A nanobody against a PepSY domain-containing protein

The starting design is a nanobody that sets all three of its binding loops, the CDRs, against a helix and a neighbouring loop of a PepSY domain-containing protein from Hyphomicrobiales. However plausible they look, the structures and binding effects described here are predicted, not measured.

Target sequence: MIRSITASAIFASTALFAGAAFADGRPPTAEETTAVTAALTKAGFSKWGKVEFEDGKWEVDDAIGADGKKYDVDLSATDMSVIKQKIDND

Starting nanobody: EVQLVESGGGLVQPGGSLRLSCAASGFDLEFFIMSWVRQAPGKGLEWIGRIGVAGNTIYNPSLQSLVTISRDNSKNTLYLQMNSLRAEDTATYYCARLDFATRRLDYWGQGTTVTVSS

Co-folded model of the target and the binder:
């Protein structure tokens, strides 16, 4: 018995598959890419690699900081602030 | 905290114009898709339109000749310009923000009331 109704018009055909527990991040749409780009640029990153949405945040690989170092960065989906910035090791 | 506060409602005569404002705090408006929605007395919610992160707008086709959505990112404020108002445009007008994850409107203001009456 389910209380949630969302029509989940799901194209999300992929949602059907086992990936729910494994939860590969989804790619951003074009408009989401625009938002992530603006937020990362304002935070001082000059370029980055892959962006995925997962667990309520934007996960960003290989973001180049103002110091020239490479970071894995998470942005909050709530306000687009940087919530994690971990050196992408070396 | 995320807050949205609408203002600018009031009494207007048929054929008149009005600009509503929505002041945002707790987040930068420029990073989000924002919508206007209205509810006429005794009726359901009616989506008016939205403005995207790049400033592009999309409107409910039935209203698109009457409304313009804009924003001023330096003031963190969203606007709804309404023209040629009719009695049927009497409603409470809300601004709301789209949640990227769910694609639903997750934060709403308290609304501002517009009454179109002679």
């Amino acid at each position: 018995m389910i209380r949630s109704i969302t029509a989940s018009a799901i194209f999300a055909s992929t949602a059907l598959f086992a990936g729910a527990a494994f939860a590969d991040g989804r790619p951003p749409t074009a408009e989401e890419t625009t938002a992530v780009t603006a937020a990362l640029t304002k935070a001082g990153f000059s370029k980055w690699g892959k962006v995925e949405f997962e667990d309520g945040k934007w996960e960003v690989d290989d973001a180049i900081g103002a110091d020239g170092k490479k970071y894995d960065v998470d942005l909050s989906a709530t306000d687009m602030s940087v919530i994690k910035q971990k050196i992408d090791n070396d | 905290e995320v807050q949205l506060v609408e203002s600018g409602g009031g009494l207007v005569q048929p054929g008149g114009s009005l600009r509503l404002s929505c002041a945002a705090s707790g987040f930068d408006l420029e990073f989000f898709i924002m919508s206007w929605v209205r509810q006429a007395p005794g009726k359901g919610l009616e989506w008016i339109g939205r403005i995207g992160v790049a400033g592009n707008t999309i409107y409910n086709p039935s209203l698109q000749s009457l409304v313009t959505i804009s924003r001023d990112n330096s003031k963190n404020t969203l606007y709804l310009q309404m023209n040629s108002l009719r009695a049927e445009d009497t409603a409470t007008y809300y601004c709301a923000r789209l949640d990227f994850a769910t694609r639903r409107l997750d934060y709403w203001g308290q609304g501002t009331t517009v009454t179109v009456s002679s």

Numbering runs sequentially along each chain, without an antibody scheme. The nanobody's Arg50 and Arg103 pair with Glu31 and Glu32 at one end of the target helix, while its Asp28 and Glu30 pair with Lys42 at the other. Between them, binder residues Phe31, Phe32 and Phe100 gather around Met80 of the target loop. Each variant is built on, and compared with, the best design so far, called the template. All mutations are in the nanobody.

The first variant combines Val53Met in CDR2 with Phe100Trp in CDR3. Val53 touches target Thr34 and Ala35 and has a backbone hydrogen bond to Glu31; Phe100 has one to target Arg26 and lies against Glu32, Trp58 and Met80. The pair is predicted to bind more weakly. Met53 loses the hydrogen bond and Thr34, while Trp100 trades Met80 for Ala35, Phe53 and Ala77. Added bulk may explain why the nanobody shifts, but neither mutation can be blamed alone.

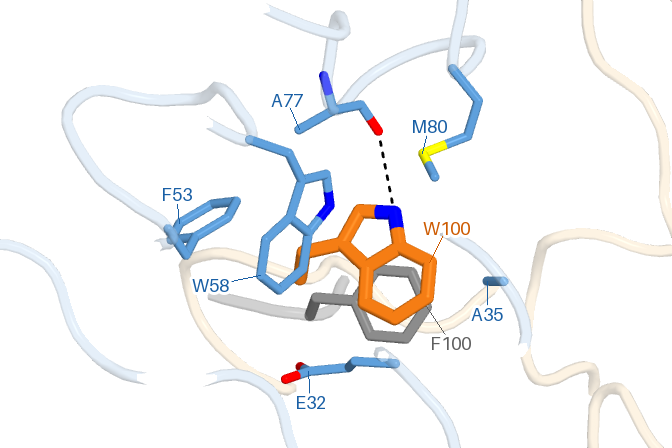
Phe100Trp among target Glu32, Phe53, Trp58, Ala77 and Met80, with the old side chain gray, the new one orange and target residues blue. Here and below, any dashes link polar atoms that lie close in one sampled model; the text counts only contacts that most of the models share.

Arg104Glu reverses the charge of a CDR3 residue that has no lasting contact with the target. The result is a predicted loss. Glu104 finds no partner either, but the nanobody moves and its Phe100 lets go of target Arg26 and Trp58, suggesting an indirect effect on the loop.

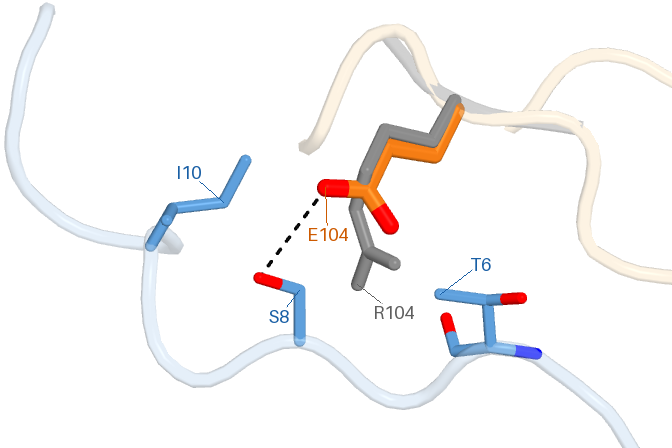
Arg104Glu with target Thr6, Ser8 and Ile10.

Phe31Leu in CDR1 comes together with Asp99Asn in CDR3. Phe31 rests on target Ala38, Ala39, Lys42 and Met80, whereas Asp99 has no regular partner. This variant comes out ahead in the prediction and becomes the template. Leu31 keeps the helix contacts, and Asn99 lies against target Thr78 and hydrogen-bonds to it. In the adjusted pose, binder Arg97 gains a salt bridge to Asp79, although CDR3 gives up Phe53, Trp58 and its hydrogen bond to Arg26. A neutral amide plausibly suits this acidic target loop better than a carboxylate, but the two mutations are not separated.

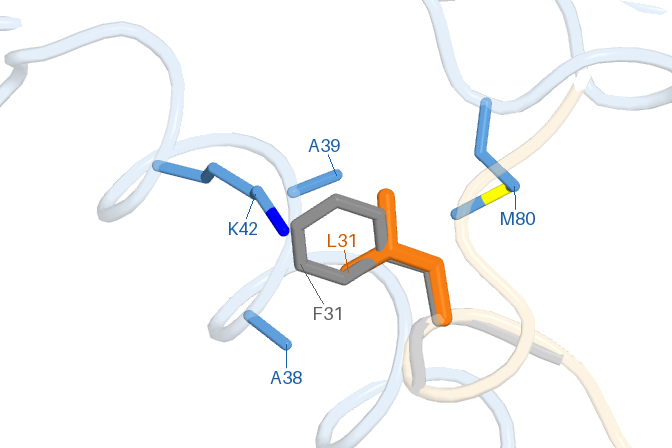
Phe31Leu beside target Ala38, Ala39, Lys42 and Met80.

The next variant pairs Ile33Tyr in CDR1 with Phe100Trp. Ile33 touches target Glu31, and Phe100 now sits among target Glu32, Ala35, Ala77 and Met80, its backbone hydrogen-bonded to that of Ala77. The predicted loss is large. No reliable placement emerges, so new contacts cannot be read; crowding by one or both larger rings is a possible cause.

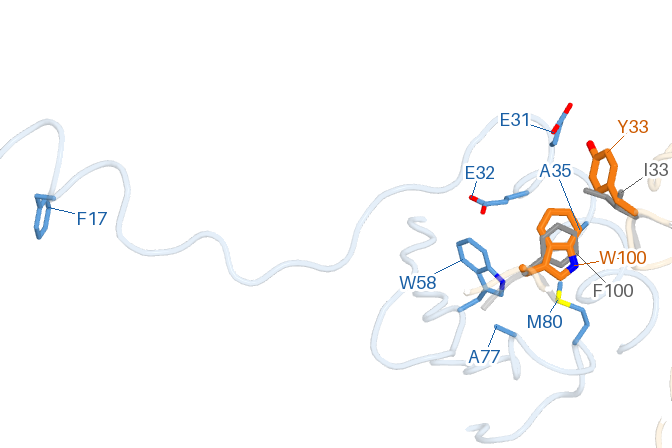
Phe100Trp and Ile33Tyr with target Glu31, Glu32, Ala35, Ala77 and Met80.

Asn99Glu replaces the amide that hydrogen-bonds to target Thr78 with a longer, acidic side chain. The modelled interaction gets much weaker. Glu99 holds on to nothing, the pose changes, and binder Arg97 loses its salt bridge to Asp79. Losing the Thr78 bond probably matters, perhaps compounded by repulsion from Asp79.

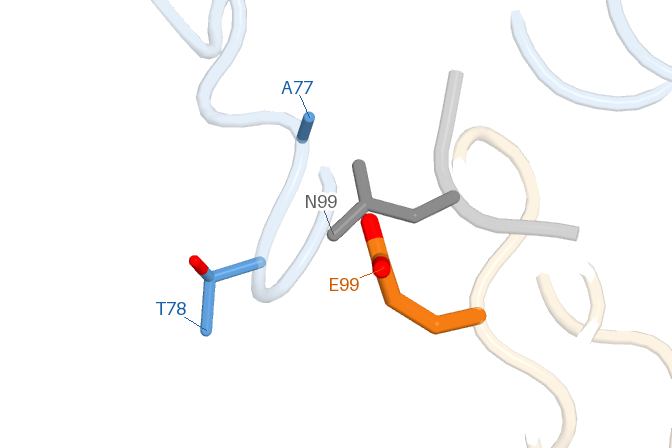
Asn99Glu near target Ala77 and Thr78.

Arg97Asn shortens the CDR3 residue that both hydrogen-bonds to the backbone of target Thr78 and pairs with Asp79. The variant underperforms badly in silico, and its position on the target is uncertain. Asparagine presumably lacks the reach and the charge to do arginine's work.

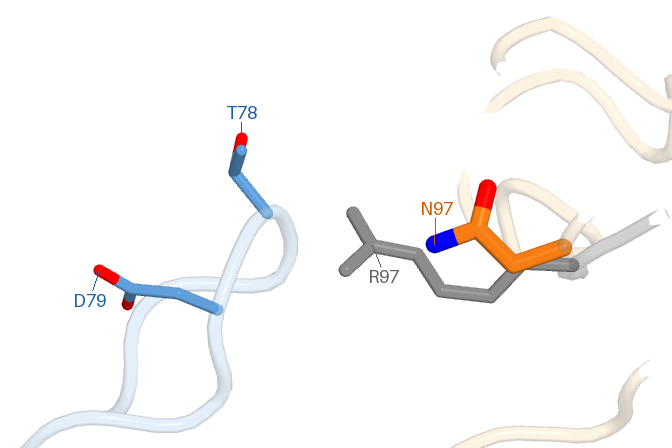
Arg97Asn with target Thr78 and Asp79.

Asp28Tyr and Leu98Ile are made together. Asp28 in CDR1 leans on target Lys42 and forms a salt bridge with it, while Leu98 in CDR3 makes no consistent contact. This design falls far behind in the prediction and yields no trustworthy complex. Removing the charge that faces Lys42 is a likely cause, though a β-branched residue at position 98 could also disturb CDR3.

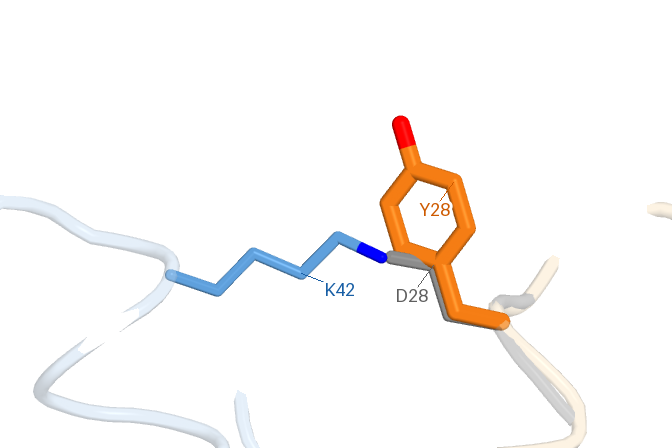
Asp28Tyr with target Lys42.

Leu98Phe, on its own, puts an aromatic ring at that same non-contacting CDR3 position. It brings a predicted gain and is carried forward in the template. Phe98 has no stable target contact either, but the nanobody resettles, restoring the salt bridge from its Arg103 to target Glu32 and dropping a contact between its Trp47 and target Ala9. The ring may help by changing how CDR3 sits.

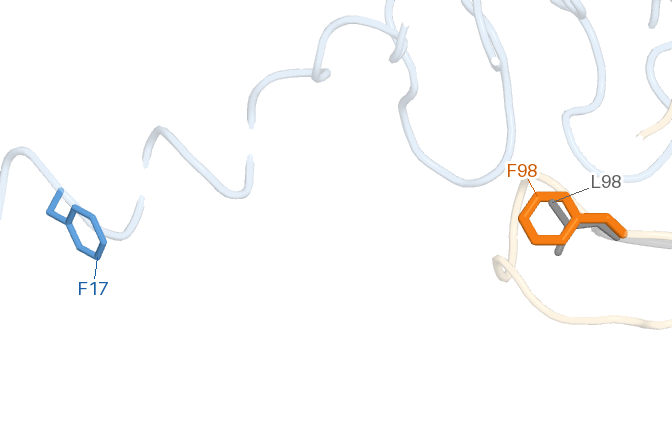
Leu98Phe with target Phe17.

Phe32Tyr adds a hydroxyl to the CDR1 ring that lies against target Asp79 and Met80. The variant is predicted to bind much more weakly. Tyr32 keeps that packing and even hydrogen-bonds to the target backbone at Thr78 and Asp79, but binder Arg97 loses its salt bridge and Asn99 its hydrogen bond. The hydroxyl seems to intrude on a polar site that CDR3 already serves, so new bonds come at the expense of more useful ones.

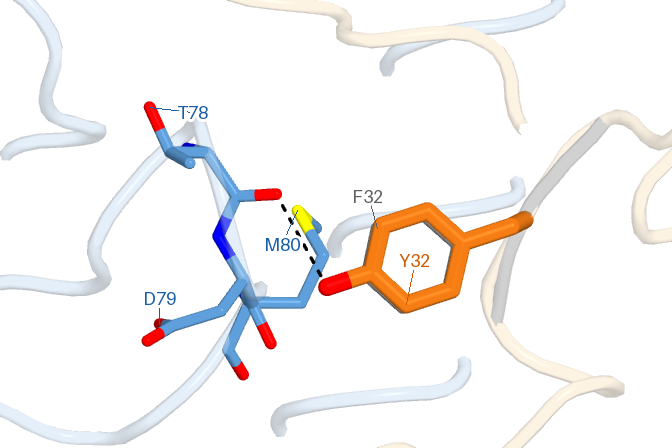
Phe32Tyr beside target Thr78, Asp79 and Met80.

Arg50Asn alters the CDR2 residue that forms a salt bridge with target Glu31. A large predicted loss follows. Asn50 does not engage the target, and as the nanobody shifts, its Arg97 also loses the pairing with Asp79. The charge pair at Glu31 may therefore help orient the whole binder.

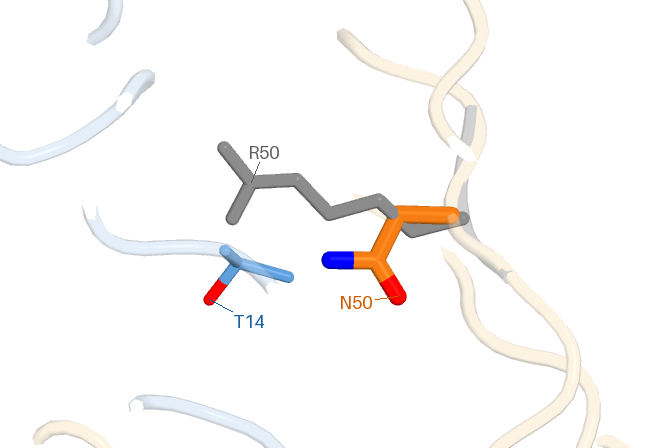
Arg50Asn with target Thr14.

Arg97Phe substitutes a nonpolar ring for the arginine that holds target Thr78 and Asp79. The modelled interaction becomes far weaker, with no well-defined binding arrangement. Size alone apparently cannot stand in for a charged group that donates hydrogen bonds.

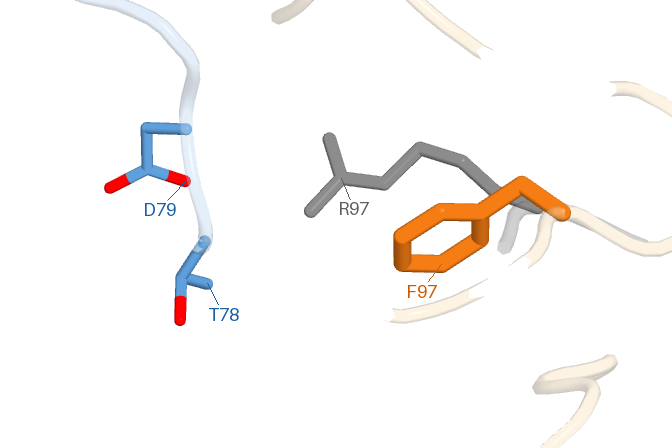
Arg97Phe with target Thr78 and Asp79.

Glu30Leu with Asn99Asp changes both a CDR1 salt bridge to target Lys42 and the CDR3 hydrogen bond to target Thr78. The combination comes out far behind in the prediction. In the altered pose Leu30 has no persistent partner, and Asp99 only grazes target Ala77. Either missing polar interaction could account for the drop.

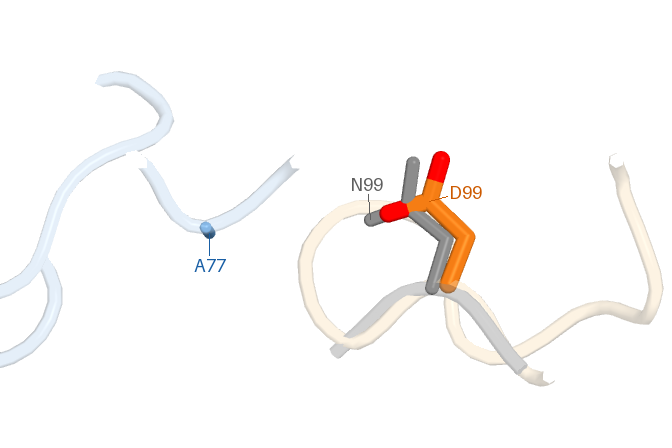
Asn99Asp near target Ala77.

Glu30Met with Asn99Ser changes the same partners of target Lys42 and Thr78, this time leaving position 99 neutral. It underperforms severely in silico. Met30 finds no lasting contact and Ser99 merely brushes Ala77 and Thr78; the nanobody's Arg97 also parts from Asp79, and its Phe100 from Ala77 and Met80. Serine may be too short to replace asparagine, although its effect is entangled with the removal of Glu30.

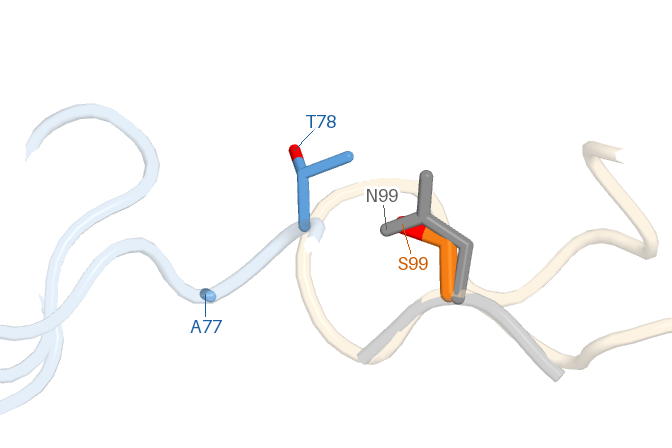
Asn99Ser near target Ala77 and Thr78.

Phe100Tyr adds a hydroxyl to the CDR3 ring nestled against target Glu32, Ala35, Ala77 and Met80. This variant is predicted to bind more tightly and becomes the template. Tyr100 leaves Glu32, keeps the other contacts, and recovers the main-chain hydrogen bond with Ala77 that the preceding template lacks. The hydroxyl has no evident bonding partner, so the benefit may come from better seating of the backbone.

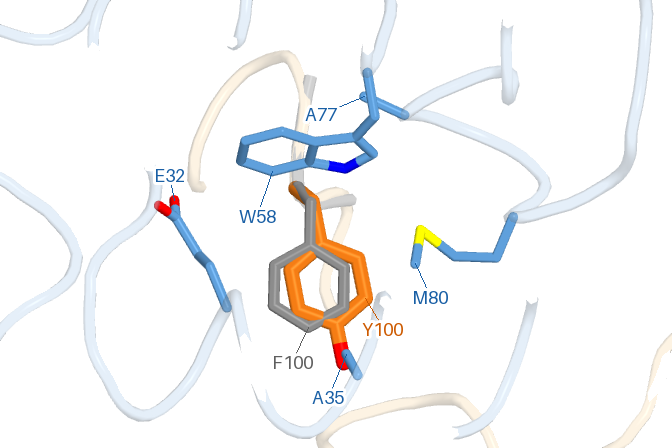
Phe100Tyr among target Glu32, Ala35, Trp58, Ala77 and Met80.

Arg104Gly removes a CDR3 side chain that has no settled contact with the target. Predicted binding is essentially unchanged, and the template keeps its arginine. Gly104 likewise has no partner. Since the positive charge appears dispensable, the earlier result with glutamate may reflect the acid introduced more than the arginine removed, though the templates differ.

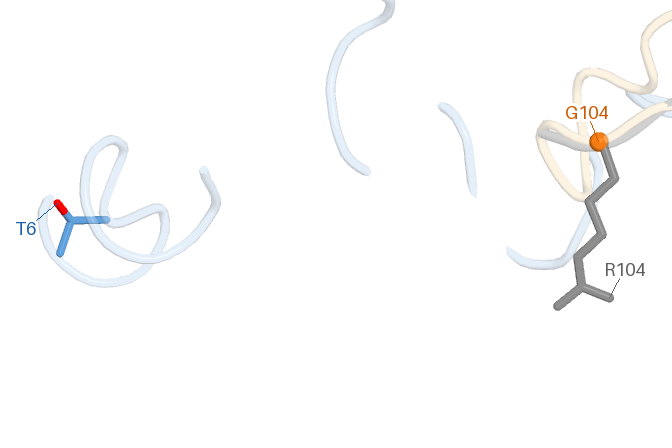
Arg104Gly with target Thr6.

Arg97Thr places a small polar residue where arginine reaches to target Asp79 and the Thr78 backbone. The prediction shows a heavy loss. Thr97 holds neither partner, binder Asn99 no longer presses against Thr78, and Ala101 loses its main-chain hydrogen bond with target Ala77. New packing by binder Tyr100 on Glu32 and Tyr107 on Thr78 does not compensate, suggesting that arginine also keeps its CDR3 neighbours in place.

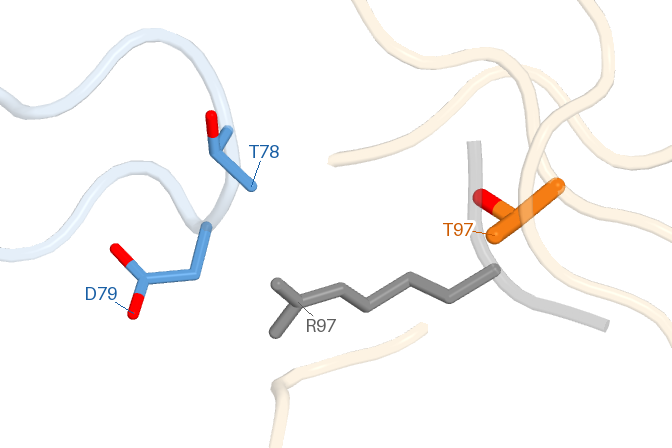
Arg97Thr with target Thr78 and Asp79.

Phe32Ala exchanges the CDR1 ring that covers target Asp79 and Met80 for a methyl group. Modelled binding is much weaker. Ala32 falls out of contact, the nanobody moves, its Asp28 no longer leans on Lys42, and its Arg97 releases both Thr78 and Asp79. The ring probably supports the adjacent polar contacts as well as supplying its own packing.

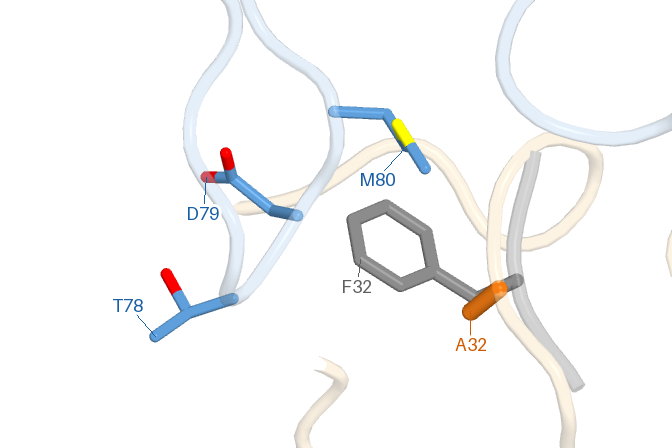
Phe32Ala beside target Thr78, Asp79 and Met80.

The best design overall carries Phe31Leu, Leu98Phe, Asp99Asn and Phe100Tyr. It is predicted to bind far more tightly than the starting nanobody, and its interface is modelled with confidence.

Final nanobody: EVQLVESGGGLVQPGGSLRLSCAASGFDLELFIMSWVRQAPGKGLEWIGRIGVAGNTIYNPSLQSLVTISRDNSKNTLYLQMNSLRAEDTATYYCARFNYATRRLDYWGQGTTVTVSS

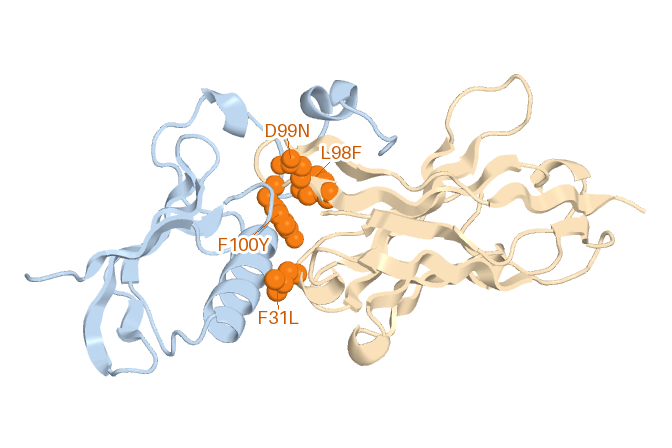
The whole final complex, with the target pale blue, the binder pale orange and the side chains that differ from the start as orange spheres.

The predictions favor a binder that grips the target loop from Ala77 to Met80 while matching the charges at both ends of the helix. At the loop, they call for arginine at binder position 97 to hold Asp79 and the Thr78 backbone, asparagine at 99 to hydrogen-bond to Thr78, and phenylalanine at 32 to cover Asp79 and Met80. Tyrosine is preferred at 100, where its backbone and that of Ala101 meet target Ala77. Along the helix, the favored design has acids at 28 and 30 facing target Lys42, arginines at 50 and 103 facing target Glu31 and Glu32, and moderately sized aliphatic residues at 31, 33 and 53 for packing. Phenylalanine at 98 appears to help indirectly.

The predictions disfavor replacing binder Arg97 or Arg50, trimming or hydroxylating Phe32, and placing an acid at 99 or 104. Tryptophan at 100, larger residues at 33 or 53, and removal of the acids at 28 or 30 also look unpromising, though each is seen only alongside another mutation. Above all, they favor keeping the polar network around target Thr78 and Asp79 intact, even over adding new contacts beside it.